Reading a nanobody interface on YciA

The binder covers a patch of β-strands and neighbouring loops on YciA, a bacterial acyl-CoA thioester hydrolase. Valines and a proline give this surface a hydrophobic area, bordered by small polar residues, an arginine and a lysine.

Target sequence: MTTQDAPQGELVLRTLAMPADTNANGDIFGGWLMSQMDMGGAILAKEIAQGRVVTVRVDGMTFLRPVAVGDVVCCYARCVKRGNTSVSINIEVWVKKVSSEPIGQRYKATEALFIYVAVDNDGKPRPLPQA

Starting nanobody: QVQLVESGGGLVQAGGSLRLSCAASGFTLSPPFGAWYRQAPGKEREWVAAIIAINGVTKYADSVKGRFTISRDNAKNTVYLQMNSLKPEDTAVYYCYVVDEDDYWGQGTQVTVSA

In silico complex, binder last:
């Protein structure tokens, strides 16, 4: 585990983890967490692309620590590469404990690389706007 | 280094069919986003179809919808374009386009549809 003190990137999504997001054993689904990351990455990707994007690849997904029900999932997004029509976004998930002890502590739970392609309304690839 | 090799072009009569193939070589993973473009003489290159690997979603330009089908074979790292009910206005050089962190273009394959 890294000794990273603070998230890298822009806070793009904050979500309270709820019992509805758990499996039958009461654990927060990894799939739900992946959906939060995808939504969060798409927010930054849409800002960069100034329009619609589609998720085309997820790489290097690592689940470092579990997420507890009632705690806050915070997605931080950072653009690591701009292609002609694609945006590569690194997503860090940090959890803020608000229901589990010690309250107020933050820790990094997950990290992955998401690749998005800019498209128009018909699904045609679209060049990224100039920075 | 990724390379794209198109095949399947040629001369066909109006109403006929052709199947284009785009084999991606030089990497072990299927391209996550594939598309076909075409360029007729004296015209700008235009988008024809796209396929997204992660969810299998396909999209088409209005001019080819219902006649063309884009597909992929994950095992062969190949993207296909099935072209049915071909018209003379489909005559063009067809280019394969794939996107990962970078984008790649094929060299093109000629499709000629005679009246």
């Amino acid at each position: 585990m890294t000794t990273q003190d603070a998230p890298q990137g822009e806070l793009v999504l904050r979500t309270l983890a709820m019992p509805a997001d758990t499996n039958a054993n009461g654990d927060i689904f990894g799939g739900w967490l992946m959906s939060q990351m995808d939504m969060g990455g798409a927010i930054l990707a849409k800002e960069i692309a100034q329009g619609r994007v589609v998720t085309v690849r997820v790489d290097g997904m690592t689940f470092l620590r579990p997420v507890a029900v009632g705690d806050v999932v915070c997605c931080y997004a950072r653009c690591v590469k701009r292609g002609n029509t694609s945006v590569s976004i690194n997503i860090e998930v940090w959890v803020k404990k608000v229901s589990s002890e010690p309250i107020g502590q933050r820790y990094k739970a997950t990290e992955a690389l998401f690749i998005y392609v800019a498209v128009d309304n018909d699904g045609k690839p679209r060049p990224l706007p100039q920075a | 280094q990724v390379q794209l090799v198109e095949s399947g072009g040629g001369l066909v009569q109006a109403g006929g069919s052709l199947r284009l193939s785009c084999a991606a070589s030089g990497f072990t993973l299927s391209p996550p986003f594939g598309a076909w473009y075409r360029q007729a003489p004296g015209k700008e290159r235009e988008w024809v179809a796209a396929i997204i690997a992660i969810n299998g979603v396909t999209k088409y330009a209005d001019s080819v919808k219902g006649r063309f089908t884009i597909s992929r074979d994950n095992a062969k790292n190949t993207v296909y374009l099935q072209m049915n009910s071909l018209k003379p206005e489909d005559t063009a050089v067809y280019y394969c386009y794939v996107v990962d962190e970078d984008d790649y273009w094929g060299q093109g394959t000629q499709v000629t549809v005679s009246a």

Residues are numbered sequentially along each chain, not by an antibody scheme. Every structure here is computed, and every effect on binding is a judgement from the modelled interface, not a measurement.

At the start, the binder's CDR1 and CDR2 loops lie against target Val54 to Arg57, and its framework Trp47 rests on the target loop from Asp122 to Pro125. CDR3 reaches target Val117 and brings an acidic stretch, Asp100 to Asp103, toward target Arg57, Lys81 and Asn84 to Ser86. Each mutant is made from, and compared with, the best design so far, called the working design. All substitutions are in the binder.

1. What does p.Val99Thr do to a CDR3 residue that packs against target Val117? Predicted binding is greatly reduced, and the mutant has no reliable placement on the target. Threonine has nearly the shape of valine but trades a methyl for a hydroxyl, so the likely cost is a polar group in a hydrophobic contact.

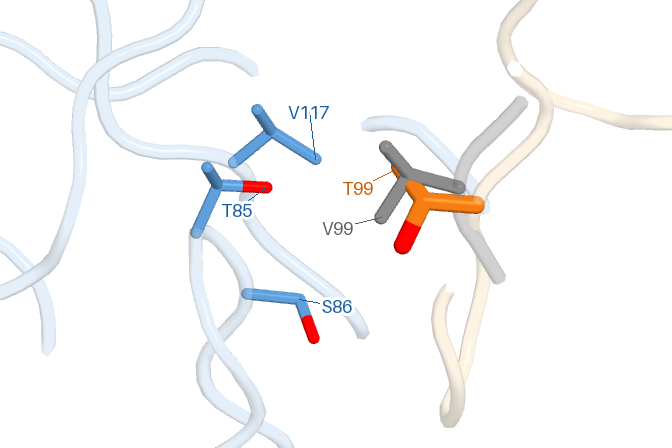
The site of p.Val99Thr with target Thr85, Ser86 and Val117; in close-ups the old side chain is gray, the new one orange and the target's residues blue. Here and below, any dashes link polar atoms that lie close in one sampled model; the text counts only contacts that most of the models share.

2. How does p.Leu29His + p.Ala50Asp + p.Ile52Met + p.Tyr97His fare? Leu29 grazes target Arg57, Ala50 grazes Gly123, and Ile52 packs on Val54 and Val56. Tyr97 hydrogen-bonds to target Thr85 and lies against Pro125. Predicted binding is sharply reduced, with no dependable pose. Added polarity at nonpolar contacts may contribute, but the four effects cannot be separated.

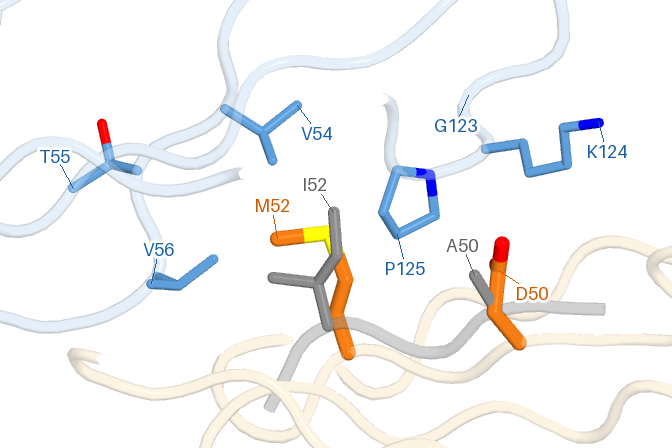
The substitutions p.Ile52Met and p.Ala50Asp, with target Val54 to Val56 and Gly123 to Pro125.

3. What follows from p.Ser30Gly + p.Phe33Tyr + p.Gly34Met + p.Ile54Met? In CDR1, Ser30 and Gly34 make no lasting target contact, while Phe33 packs on target Val56, Val117 and Pro125. CDR2's Ile54 touches target Thr55 and Val56. Predicted binding is reduced. Tyr33 gains a hydrogen bond to the backbone of target Gly123 but loses Val117, and Met54 keeps only Thr55. Binder Trp47 and Lys59 also lose contacts with the target loop. That lost packing may outweigh both the hydrogen bond and a new salt bridge from binder Glu101 to target Arg57.

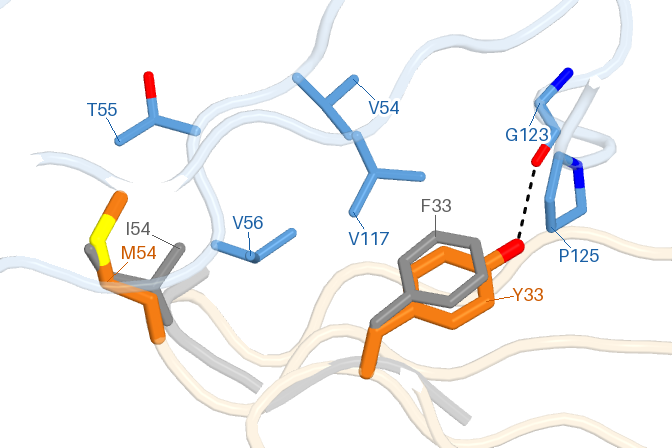
The substitutions p.Phe33Tyr and p.Ile54Met, with target Val54 to Val56, Val117, Gly123 and Pro125.

4. What is the effect of p.Phe33Tyr + p.Ile54Tyr + p.Val99Phe + p.Asp103Phe? The first three original residues pack around target Val56 and Val117, and Asp103 hydrogen-bonds to target Asn84. The result is greatly reduced predicted binding and an uncertain pose. Larger aromatic side chains could crowd the interface, though no single substitution can be blamed.

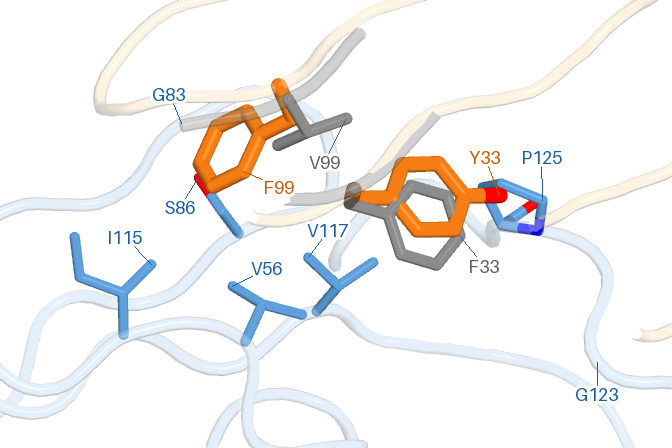
The substitutions p.Phe33Tyr and p.Val99Phe laid onto the earlier design's pose, with target Val56, Ser86, Ile115, Val117 and Pro125.

5. Glu101 in CDR3 packs against target Lys81 and makes a backbone hydrogen bond with Ser86, so what happens with p.Glu101Gln? Predicted binding is steeply reduced, and the model cannot place the binder with confidence. Glutamine preserves size and backbone, which suggests that negative charge matters near target Lys81 and Arg57, even without a starting salt bridge.

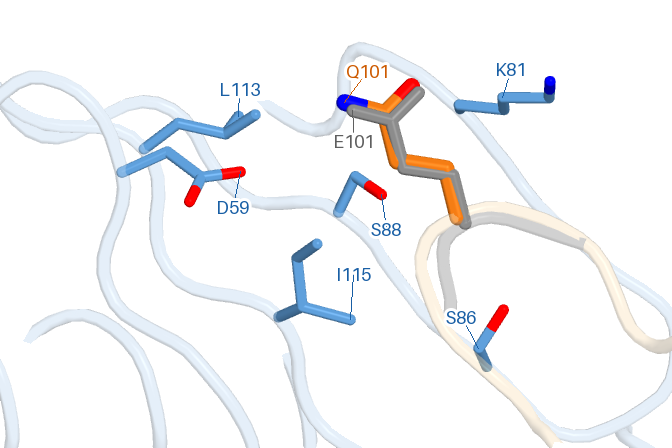
The site of p.Glu101Gln, with target Asp59, Lys81, Ser86, Ser88, Leu113 and Ile115.

6. What comes of p.Leu29Phe + p.Asp100Leu + p.Asp102Thr + p.Asp103Glu? Leu29 brushes target Arg57, and Asp100 forms a salt bridge with it, along with a backbone hydrogen bond to Ser86. Asp102 pairs with target Lys81, and Asp103 bonds to Asn84. Predicted binding is greatly reduced, leaving no trustworthy pose. Removing the acids of both salt bridges is a plausible cause, although the other substitutions may add to it.

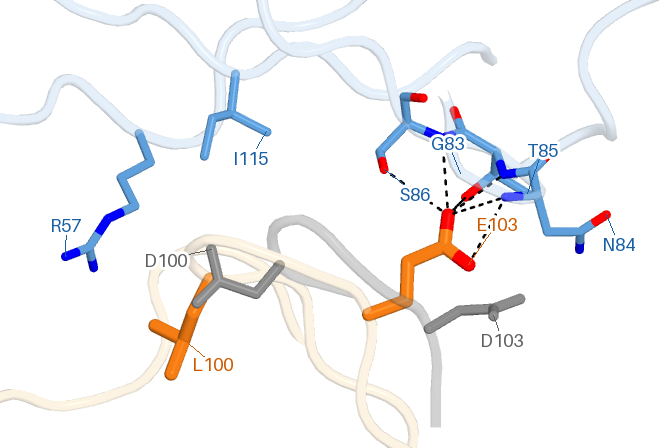
The substitutions p.Asp103Glu and p.Asp100Leu, with target Arg57, Gly83 to Ser86 and Ile115.

7. How does the contact between binder Val99 and target Val117 respond to p.Val99Gln? Here predicted binding is reduced by a wide margin, and no convincing pose emerges. Glutamine and threonine differ in shape but are both polar, strengthening the inference that this spot needs a hydrophobic side chain.

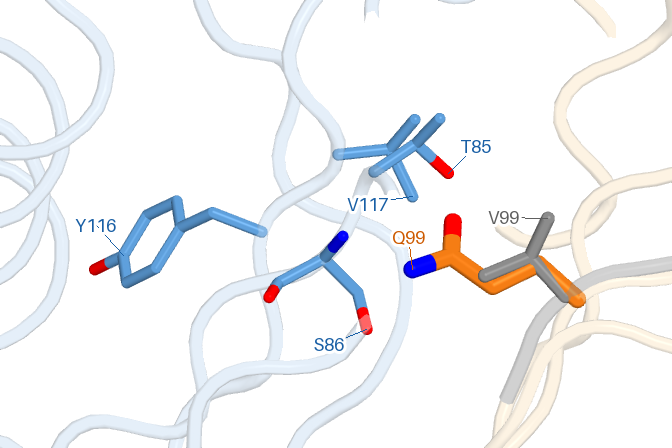
The substitution p.Val99Gln laid onto the earlier design's pose, with target Thr85, Ser86, Tyr116 and Val117.

8. What does p.Ala50Phe do in CDR2, where the alanine only skims target Gly123? Predicted binding is heavily reduced, and the binder's position becomes uncertain. A light contact need not mean spare room: the ring may collide with the target loop or disturb neighbouring binder side chains.

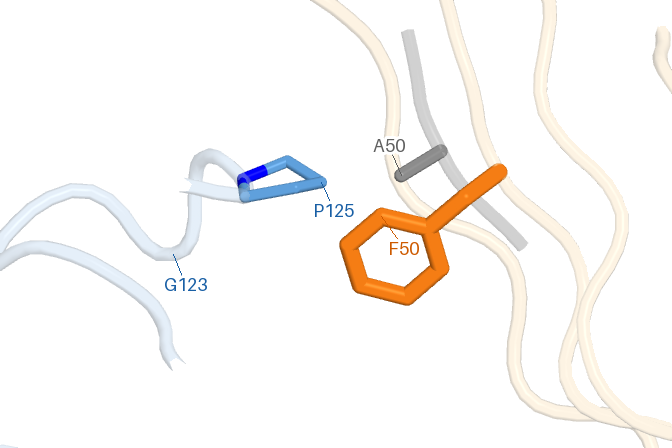
The site of p.Ala50Phe, with target Gly123 and Pro125.

9. What about p.Glu101Arg, at the residue touching target Lys81 and Ser86? The mutant shows greatly reduced predicted binding and no reliable pose. A positive side chain would probably be repelled by target Lys81 and Arg57. Since neutral glutamine also fares badly, loss of the acid may be enough to explain it.

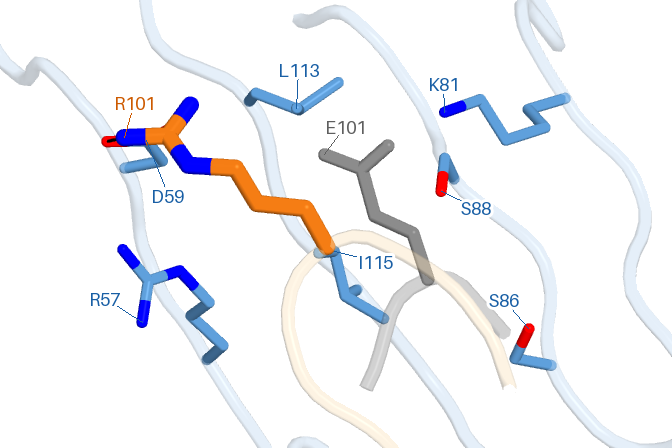
The site of p.Glu101Arg, with target Arg57, Asp59, Lys81, Ser86 and Ile115.

10. What happens when p.Asp102Asn alters the CDR3 residue that forms a salt bridge with target Lys81? Predicted binding is reduced. Asn102 still reaches the lysine, but through a hydrogen bond. With size almost constant, the missing charge attraction is the likely explanation.

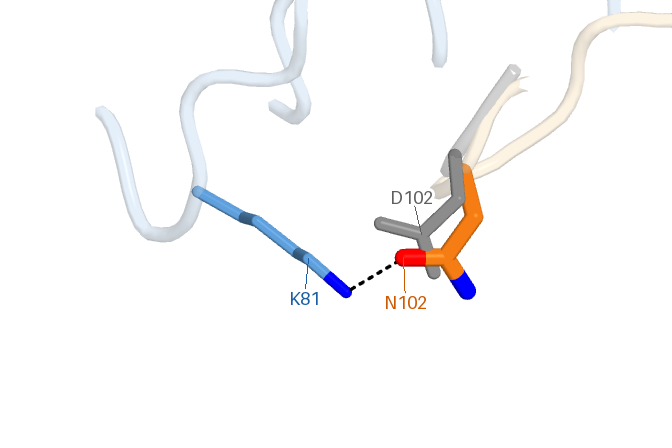
The site of p.Asp102Asn, with target Lys81.

11. And how does p.Asp102Tyr fare at that same salt bridge to target Lys81? This time predicted binding is greatly reduced, with no credible placement. Tyrosine removes the charge as asparagine does, and its bulk may account for the larger loss.

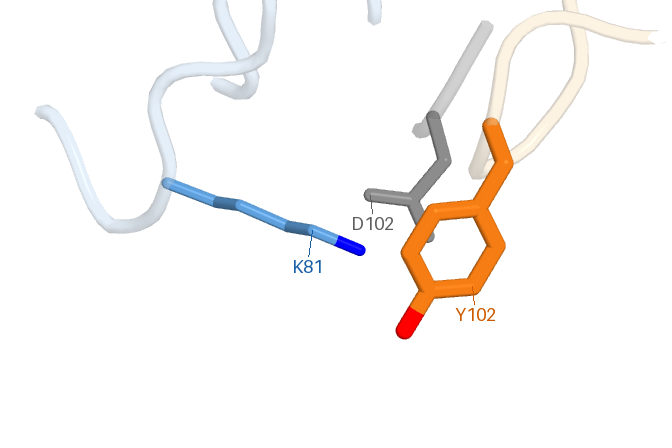
The site of p.Asp102Tyr, with target Lys81.

12. What does p.Asn55Thr do at a CDR2 position with no persistent target contact? Predicted binding is improved, and this mutant becomes the working design. The binder's Thr55 makes no steady contact either, but its Glu101 gains a salt bridge to target Arg57. Local contacts do not explain the result; a subtle shift in loop shape or seating is possible.

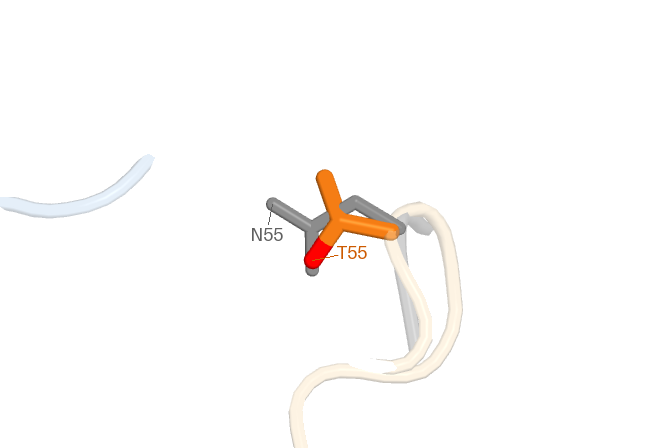
The site of p.Asn55Thr, with no target residue close enough to be drawn.

13. In the working design, CDR2's Ile52 packs against target Val54, so what follows from p.Ile52Val? Predicted binding is improved, and the substitution is carried forward alongside p.Asn55Thr. Val52 packs on target Val56 instead. Being one carbon smaller while still branched and hydrophobic, it may sit more comfortably against this strand.

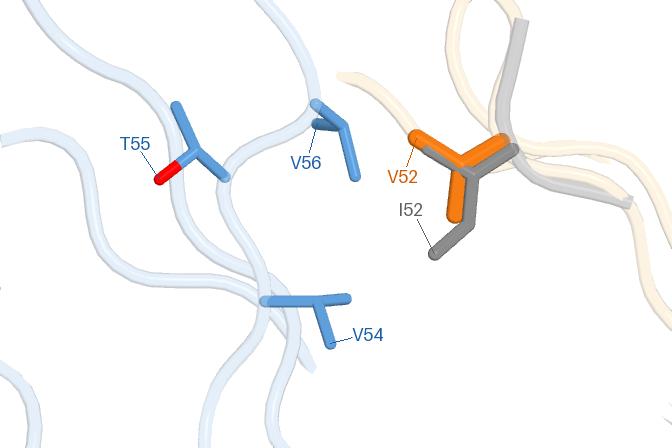
The site of p.Ile52Val, with target Val54, Thr55 and Val56.

14. What is the outcome of p.Pro32Leu + p.Phe33Leu + p.Lys59Arg + p.Tyr97Phe? Pro32 lies on target Val56 and Arg57, Phe33 on Val56, Val117 and Pro125, and Lys59 on Asp122 and Gly123. Tyr97 contacts target Thr85 and Pro125. Predicted binding is greatly reduced. Leu33 keeps its partners, but Leu32 only grazes target Val56, and Phe97 loses the hydrogen bond to Thr85. Arg59 retains its packing while approaching the like charge of target Arg52. Any of these could contribute, and new CDR3 contacts with target Arg57, Lys81 and Thr85 do not compensate.

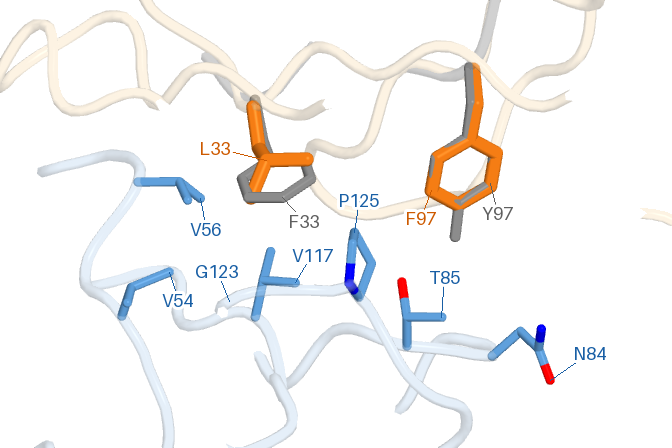
The substitutions p.Phe33Leu and p.Tyr97Phe, with target Val54, Val56, Thr85, Val117 and Pro125.

15. How does p.Tyr97Asn fare, replacing the CDR3 residue that hydrogen-bonds to target Thr85 and packs on Pro125? It leaves predicted binding reduced. Asn97 makes no lasting target contact, and binder Trp47 loses target Asp122, although binder Asp103 picks up a hydrogen bond to Thr85. The short side chain probably leaves packing near target Pro125 unreplaced.

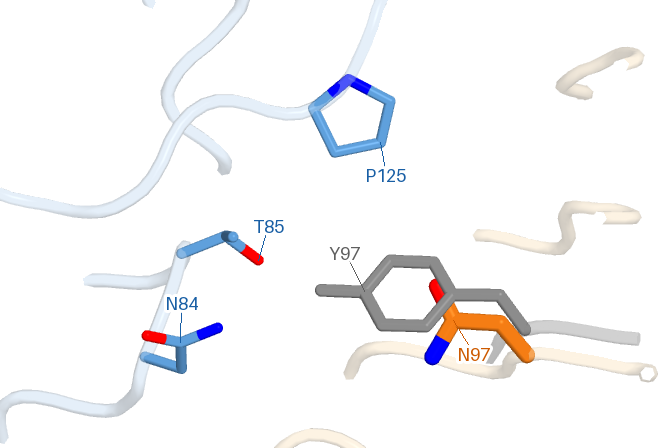
The site of p.Tyr97Asn, with target Asn84, Thr85 and Pro125.

16. What results from p.Ser30Gly + p.Tyr97Lys + p.Val99Ile + p.Asp102Glu? Ser30 has no steady contact, Tyr97 meets target Thr85 and Pro125, Val99 packs on Val117, and Asp102 pairs with Lys81. Predicted binding is improved, and all four enter the working design. Gly30 remains without steady contact and Lys97 only brushes target Thr85, but Ile99 reaches Pro125 as well as Val117. Glu102 keeps the salt bridge to target Lys81 and also packs against it. Elsewhere, binder Phe33 gains target Val54, and Asp103 bonds to Thr85. Ile99 and Asp103 may take over the tyrosine's roles, though no substitution can be credited alone.

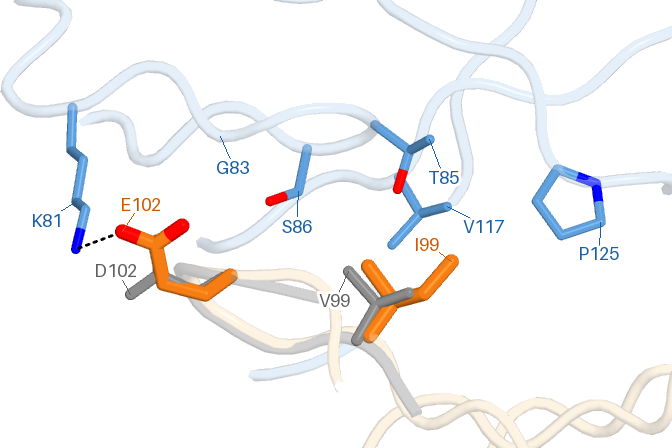
The substitutions p.Val99Ile and p.Asp102Glu, with target Lys81, Thr85, Ser86, Val117 and Pro125.

The best design overall is p.Ser30Gly + p.Ile52Val + p.Asn55Thr + p.Tyr97Lys + p.Val99Ile + p.Asp102Glu. Its predicted binding is greatly improved over the start, and its interface is modelled with confidence.

Final nanobody: QVQLVESGGGLVQAGGSLRLSCAASGFTLGPPFGAWYRQAPGKEREWVAAIVAITGVTKYADSVKGRFTISRDNAKNTVYLQMNSLKPEDTAVYYCKVIDEEDYWGQGTQVTVSA

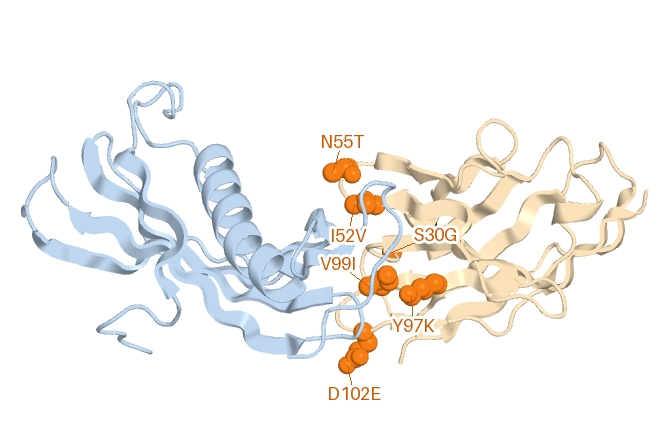
The whole final complex, with the target pale blue, the binder pale orange and side chains that differ from the start as orange spheres.

For this target, the predictions favor hydrophobic cover over Val54, Val56, Val117, Val119 and Pro125. Binder Phe33 spans all five, supported by Pro32, Val52, Ile54 and Ile99, while Trp47 and Lys59 rest on the loop around target Gly123. Position 99 appears to need a branched hydrophobic side chain, and valine is preferred to isoleucine at 52. Threonine is favored at binder position 55, for reasons that remain unclear.

The predictions also favor an acidic CDR3, with Asp100 and Glu101 facing target Arg57, an acid at 102 paired with Lys81, and Asp103 bonding to Asn84 and Thr85. They argue against polar residues at 99, a bulky ring at 50, and loss of negative charge at 101 or 102. Tyr97 seems replaceable, but perhaps only when neighbouring residues make up its contacts.